The starting design is an 82-residue helical minibinder that lays its third and fourth helices against the beta strands of an (S)-ureidoglycine aminohydrolase cupin domain-containing protein from seed plants. All structures and binding outcomes here come from computer prediction, and none has been measured in the lab.

Target sequence: MASMFMAPTFSLLSVNRSSSGCRKPDCTPRQYHAITMRIEKPLEELYNVRVERQVSPKRLEELGVSRWSIWKTGKSRLPWDWHVDQLVYIEEGEVRVVPDGSKKYMQFVAGDLVRYPKWFEADLFFNGPYQERYRFRAYGDD

Starting binder: QIDYDNYSIDELMELIEERFSSSDAAWAQARLKEIREYLKENGKSEEYARKTLERILDALQNGKEEQAKGLLEKLLEVLKAQ

Predicted starting complex, target first:
Amino acid sequence: MASMFMAPTFSLLSVNRSSSGCRKPDCTPRQYHAITMRIEKPLEELYNVRVERQVSPKRLEELGVSRWSIWKTGKSRLPWDWHVDQLVYIEEGEVRVVPDGSKKYMQFVAGDLVRYPKWFEADLFFNGPYQERYRFRAYGDD
Amino acid sequence: QIDYDNYSIDELMELIEERFSSSDAAWAQARLKEIREYLKENGKSEEYARKTLERILDALQNGKEEQAKGLLEKLLEVLKAQ
């Protein structure tokens, strides 16, 4: 009974990683797609949303994040338009950010530091408990 | 949803104050007083403030008081930063 919990999901992922078993002819896993990559920018870059992933405690101390305001929410949707730059450090949960005019999203999770630029407009989607520290007017704090 | 076009910004703030629970009422009143003062000094922010106040009232009417508190604080911080 219990042995079936281990087999289905993780074993398949492990086999893919450890086996070096290329199931396809492209055993050169870094296929060259220069033309496609030159056309497609990361969504964050396109909208000038900056992210530092999994920020160190030292970086948080330098920024003074412990003195920033706190915002919490449960599962919800919040449309927002930034009239002032905002720095956000995510302490719990995740957010999906859908820029106005886009069908794609950016995703940020606990441990990430995000800077939303002035004049950015987006729908924010929070999935479950979410908590952030934030500070408006990031100018001069970079 | 509710059409807020016929409400002045002061009326929106009064509705917001009325909708906060008794435990948050004094806190909300203080924040709204600060917002009134900033808007007297900078009337250009009134349109932006109205949009956010409407979001706050919607949150309160949907029972999302914690979100409403957070939005009120964000509004005040934006006004102070301008």

The binder's helix 3 follows the target from Pro79 to His83, making contact through Tyr48, Lys51, Thr52 and Arg55. Helix 4 presents Gln67, Leu71, Lys74, Glu77 and Val78 to a largely aromatic surface that includes the target's Trp71, Trp80, Tyr134 and Phe136. Each trial makes one or more swaps in the incumbent, the best design so far, and is judged against it.

Trial 1 makes two swaps in helix 4, E66G and K74N. Glu66 only grazes the target's Lys72, while Lys74 lies against the target's Trp71, Trp80, Tyr134 and Phe136 and forms a salt bridge with its Glu132. Computed binding drops sharply, and the variant has no reliable pose. Asparagine probably lacks the reach and charge to replace lysine, though glycine may also loosen the helix.

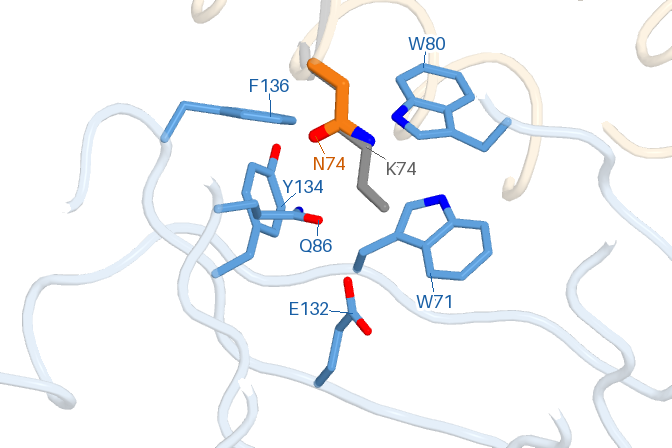
K74N overlaid on the earlier pose, with the old side chain gray, the new one orange, and target residues including Trp71, Trp80 and Glu132 blue. Each close-up shows one of several predicted models, with close polar atoms joined by dashes; the text goes by what most predictions agree on, which may be fewer bonds.

Trial 2 tries G70F alone. This helix 4 glycine just brushes the target's Trp71 and Tyr134. The swap is predicted to weaken binding greatly, and no dependable pose emerges. A rigid phenyl ring may be more than the space beside those target residues can hold.

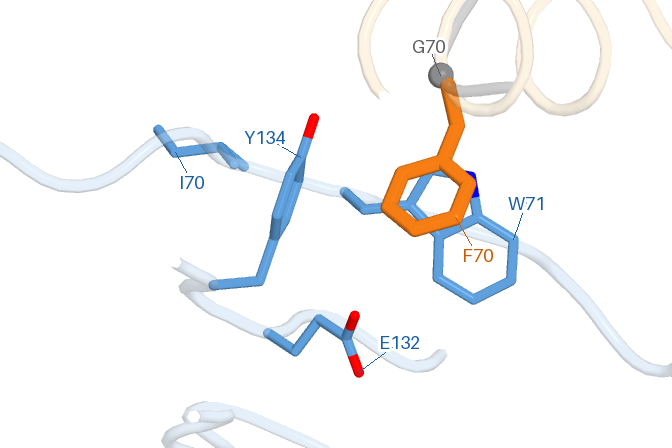
G70F overlaid on the earlier pose, near the target's Ile70, Trp71, Glu132 and Tyr134.

Trial 3 pairs Q67D with G70S, changing the same glycine and a helix 4 glutamine that hydrogen-bonds to the target's Ser76. The variant is predicted to bind much more weakly, and its placement is uncertain. The shorter aspartate might miss Ser76, but its effect cannot be separated from that of the new serine.

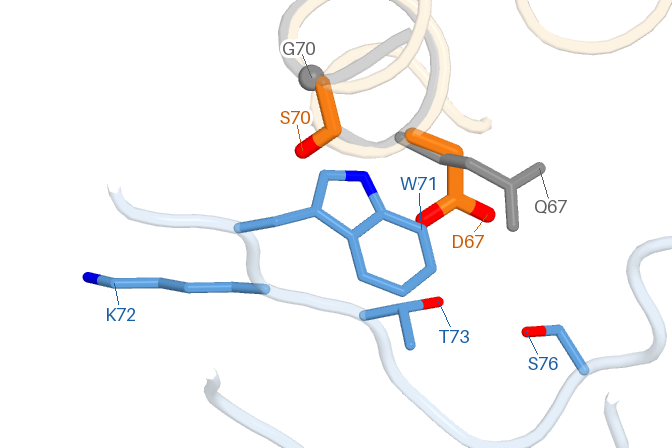
Q67D and G70S overlaid on the earlier pose, with the target's Trp71, Lys72, Thr73 and Ser76.

In trial 4, Q67Y and K74L replace the binder's links to the target's Ser76 and Glu132. Computed binding falls a long way, again without a trustworthy pose. Leucine is hydrophobic enough for the aromatic surface but cannot form a salt bridge. Together with trial 1, this suggests that lysine's long chain and charged tip matter, although both trials include another swap.

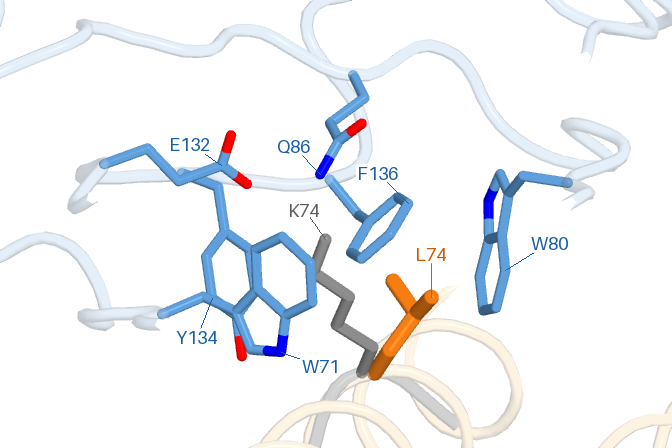
K74L overlaid on the earlier pose, among the target's Trp71, Trp80, Glu132, Tyr134 and Phe136.

Trial 5 combines Y48Q in helix 3 with L71M in helix 4. Tyr48 rests on the target's His83, and Leu71 on its Leu78 and Trp80. The pair is predicted to weaken binding, and the pose becomes unreliable. Giving up a flat ring and a branched side chain for two flexible ones could loosen the fit at either site.

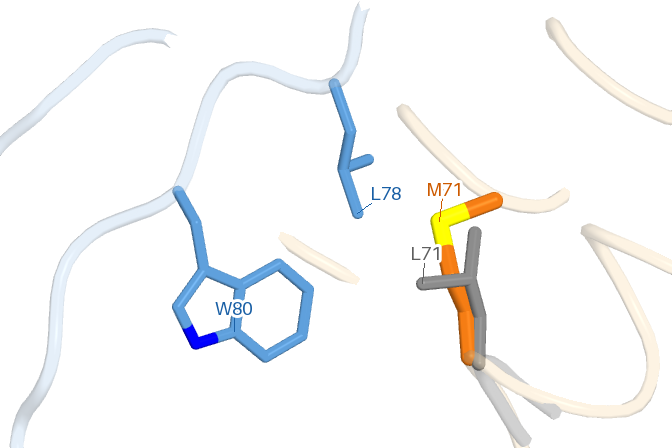
L71M beside the target's Leu78 and Trp80.

Trial 6 brings A25V in helix 2 and A49S in helix 3. Neither alanine is in regular contact with the target. Computed binding goes up, and this design becomes the incumbent, with both swaps carried forward. The new residues make no lasting contact either, so the interface does not explain the gain. A subtle change in how the binder's helices sit together is one possibility.

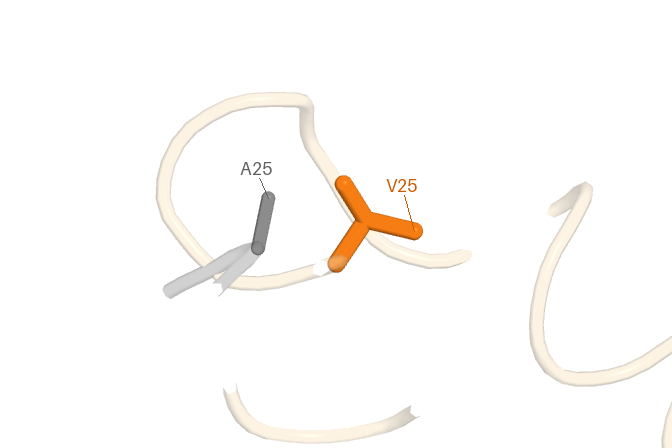
A25V, with no target residue near enough to be drawn.

Trial 7 tests Q61E and E77M. Gln61, in helix 3, has no consistent partner on the target. Glu77, in helix 4, hydrogen-bonds to the target's Ser69 and lies against its Tyr134 and Phe136. The design is predicted to bind far more weakly and finds no convincing pose. Methionine could cover the rings but is a poor hydrogen-bond partner, which may account for part of the loss.

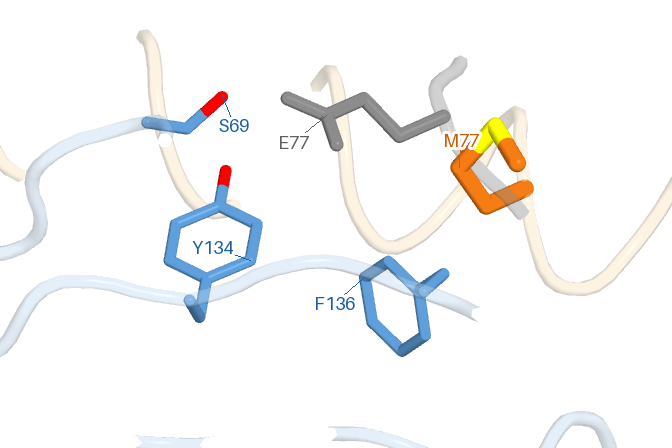
E77M near the target's Ser69, Tyr134 and Phe136.

Trial 8 changes that same glutamate with E77V and adds E54S, at a helix 3 position with no stable target contact. Computed binding goes down. Ser54 also stays clear of the target, while Val77 keeps only the contact with the target's Phe136, losing Ser69 and Tyr134. Both trials at position 77 are consistent with a need for length and a polar tip, though neither isolates it.

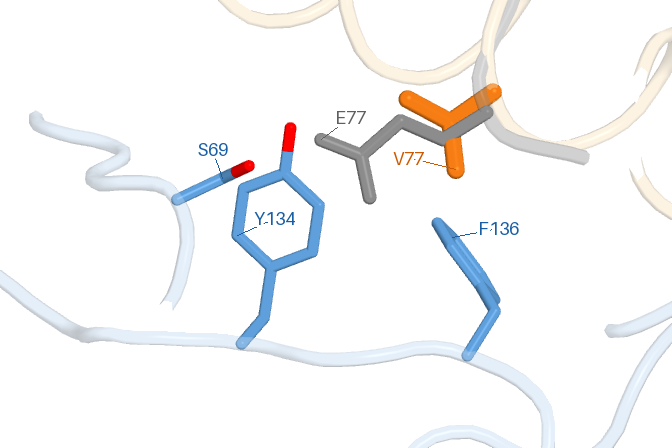
E77V with the target's Ser69, Tyr134 and Phe136.

Trial 9 is the single swap L75R, at a helix 4 leucine that does not regularly touch the target. It is predicted to weaken binding severely, leaving no credible pose. Lost target contacts cannot explain this. The leucine may instead help pack the binder's own helices, a job poorly suited to a charged side chain.

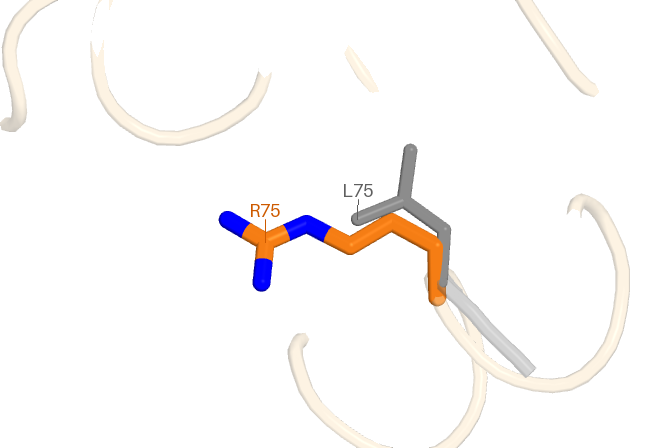
L75R overlaid on the earlier pose, with no target residue within drawing range.

Trial 10 makes E54Y, replacing the helix 3 glutamate that has no fixed partner on the target. Computed binding is essentially unchanged, and the incumbent stays. Tyr54 finds no partner either. Elsewhere, the binder's Tyr48 gains a hydrogen bond to the backbone of the target's Asp81, with no evident benefit.

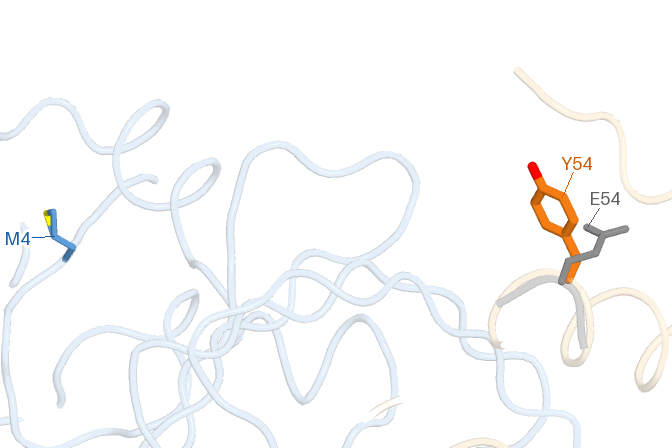
E54Y with the target's Met4.

Trial 11 joins L53Y to L71M. Leu53, in helix 3, makes no sustained target contact, and in this incumbent Leu71 leans on the target's Leu78. Computed binding falls steeply, with no settled pose. Met71 has now appeared in two designs predicted to bind more weakly, which casts suspicion on it, but the bulky tyrosine could also disturb the binder's fold.

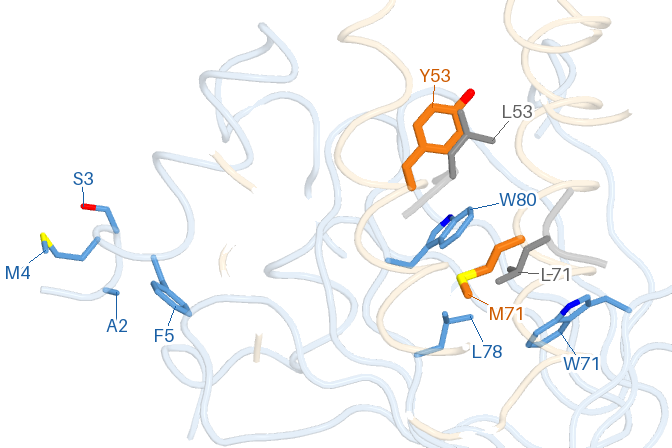
L71M and L53Y, with target residues including Phe5, Trp71, Leu78 and Trp80.

Trial 12 introduces two tyrosines, R55Y and V78Y. Arg55, in helix 3, hydrogen-bonds to the backbone of the target's Pro79, lies on its Trp80 and forms a salt bridge with its Asp81. Val78, in helix 4, touches the target's Phe136. The variant is predicted to bind more weakly, and its pose is in doubt. The missing salt bridge or crowding by a large ring at position 78 could be responsible.

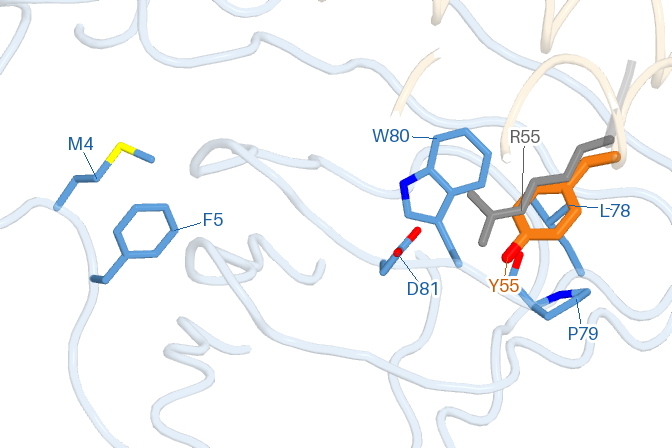
R55Y near the target's Leu78, Pro79, Trp80 and Asp81.

Trial 13 couples K64G with L71Y. Lys64, in the loop before helix 4, skims the target's Lys75, while Leu71 sits against the target's Leu78. These swaps are predicted to weaken binding by a wide margin, and no firm pose results. Leucine's compact, branched shape may suit this spot better than either tyrosine or methionine, although the loop glycine could contribute too.

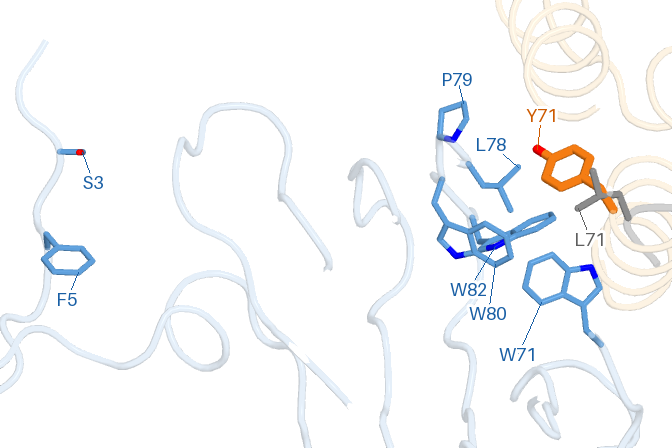
L71Y among target residues including Trp71, Leu78, Pro79 and Trp80.

Trial 14 makes only V78Q, at the helix 4 valine that rests on the target's Phe136. Computed binding rises sharply, making this the new incumbent. Gln78 packs against the target's Trp80, His83 and Phe136, and hydrogen-bonds to Trp80 and to the backbone of Asp81 and His83. Its amide can both donate and accept hydrogen bonds, so it probably satisfies polar groups that valine could not.

The pose shifts as well. The binder's Arg55 now packs against the target's Pro79 but gives up its hydrogen bond there and its salt bridge to Asp81, and the binder's Lys74 leaves the target's Phe136. The new network apparently outweighs those losses.

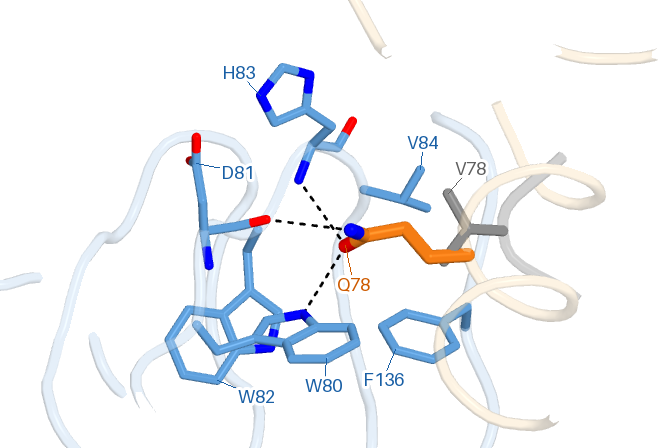
V78Q with the target's Trp80, Asp81, Trp82, His83, Val84 and Phe136.

Trial 15 combines K51G and G70L. Lys51, in helix 3, began with a salt bridge to the target's Asp81 but has no regular contact in the incumbent, and Gly70 only grazes the target's Trp71. The pair is predicted to strengthen binding, and both swaps pass into the new incumbent.

Gly51 makes no steady contact, while Leu70 settles against the target's Trp71 and Lys72. The binder's Gln67 gains a hydrogen bond to the backbone of that Lys72 and packs against the target's Thr73, and the binder's Lys74 trades Trp71 for Phe136. Leucine may fill a gap that phenylalanine was too bulky for, though the pose has moved since trial 2 and K51G could share the credit.

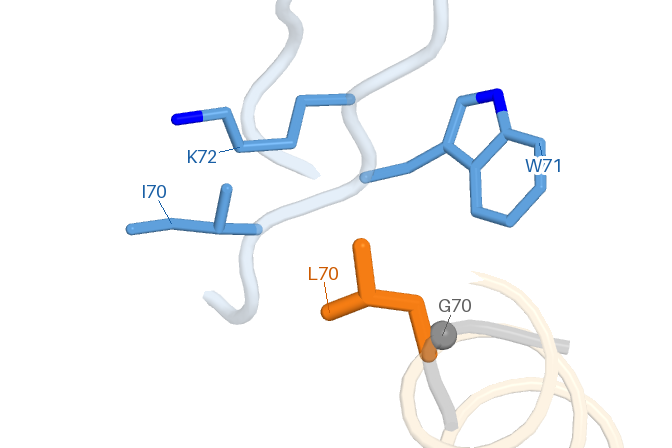
G70L beside the target's Ile70, Trp71 and Lys72.

Trial 16 applies L75R to this incumbent, where Leu75 lightly touches the target's Trp80. Computed binding goes down heavily. Arg75 packs against Trp80 and forms a salt bridge with the target's Asp81, but the binder's Tyr48 loses its contact with that aspartate. The binder's Gln67 also moves from the target's Lys72 and Thr73 to its Trp71. The new salt bridge seems unable to pay for disturbing the packing around the leucine.

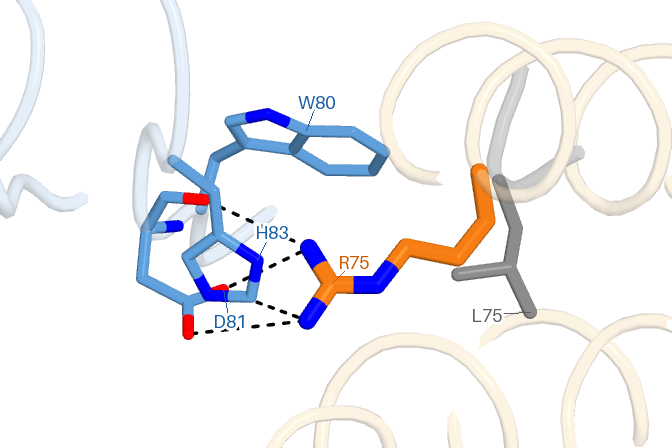
L75R near the target's Trp80, Asp81 and His83.

Trial 17 takes L75R together with K80R, changing the leucine beside the target's Trp80 and a helix 4 lysine with no persistent target contact. The design is predicted to bind much more weakly. Arg80 gains no partner, while Arg75 again reaches the target's Trp80 and Asp81 as the binder's Tyr48 loses Asp81. Gln67 keeps its contacts this time, so their loss is unlikely to be the main problem with L75R.

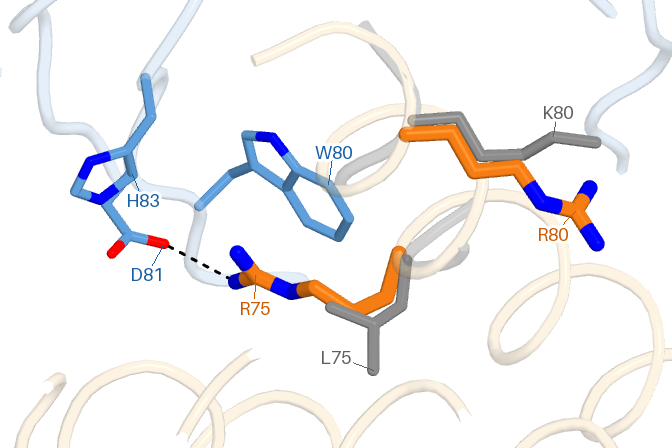
L75R and K80R with the target's Trp80, Asp81 and His83.

Trial 18 pairs L75R with T52V. Thr52, in helix 3, packs against the same target Trp80 that Leu75 brushes. A large fall in computed binding follows. Val52 keeps the tryptophan contact, and the other changes repeat those of trial 16. Since L75R alone produces a large predicted loss, the arginine is the likely cause.

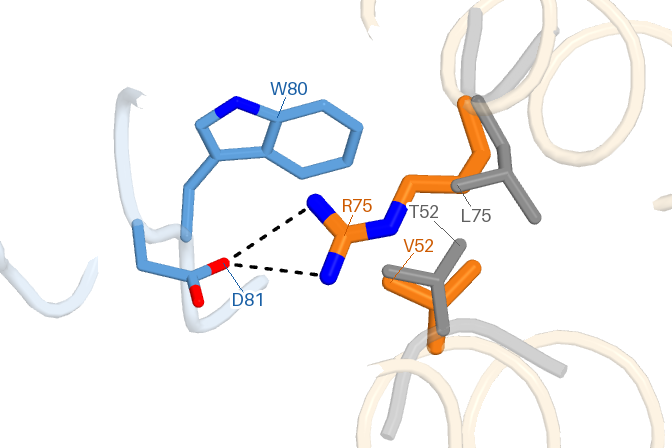
L75R and T52V beside the target's Trp80 and Asp81.

Trial 19 combines T52V with L70G, replacing the threonine on the target's Trp80 and the leucine on its Trp71 and Lys72. This variant is predicted to bind more weakly. Val52 still meets Trp80, but Gly70 scarcely reaches Trp71. The binder's Gln67 loses the target's Lys72 and Thr73, and the binder's Lys74 returns to Trp71. This near reversal of trial 15 supports a role for Leu70, though T52V keeps it from being a clean test.

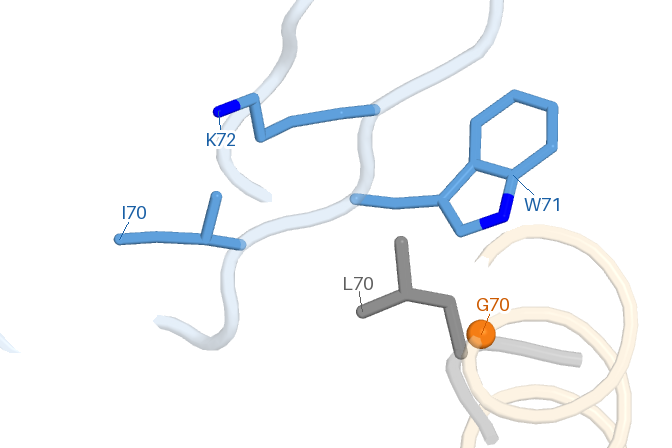
L70G with the target's Ile70, Trp71 and Lys72.

The best design overall is the one from trial 15, carrying A25V, A49S, K51G, G70L and V78Q. It is predicted to bind far more tightly than the starting design, and its interface is modelled with confidence.

Final binder: QIDYDNYSIDELMELIEERFSSSDVAWAQARLKEIREYLKENGKSEEYSRGTLERILDALQNGKEEQAKLLLEKLLEQLKAQ

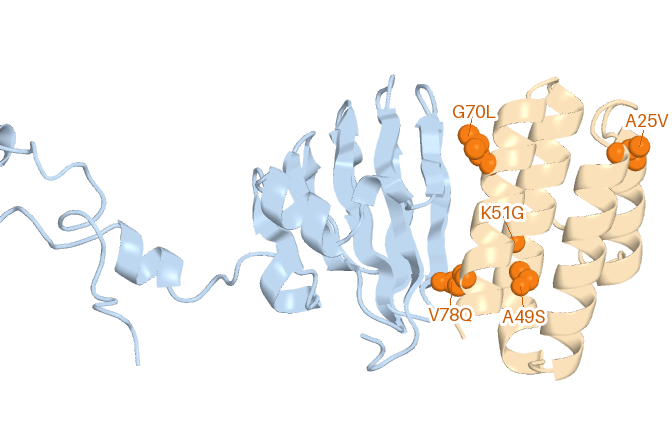
The whole final complex, with the target pale blue, the binder pale orange, and side chains that differ from the start as orange spheres.

For this target, the predictions favor a helix that covers the aromatic surface while meeting the polar groups around it. The clearest preference is glutamine at binder position 78, hydrogen-bonding to the target's Trp80 and the backbone of Asp81 and His83. Evidence from paired swaps also favors long side chains with charged tips at 74 and 77: lysine to cross the rings toward the target's Glu132, and glutamate to reach its Ser69. Leucines suit positions 70 and 71, against the target's Trp71, Lys72 and Leu78, with glutamine at 67 bonding to its Lys72 backbone and Thr73.

In the final model, the binder's Tyr48, Thr52 and Arg55 line the target's stretch from Pro79 to His83, although Arg55 sits close to the like-charged target Arg77. The binder's Ala81 and Gln82 close the interface around the target's Val84.

The predictions argue most firmly against arginine in place of the binder's Leu75, even when it gains a salt bridge, and against phenylalanine at 70 in the starting pose. More tentatively, they discourage methionine or tyrosine at 71, tyrosines at 55 and 78 together, and removing the charged tips at 74 and 77.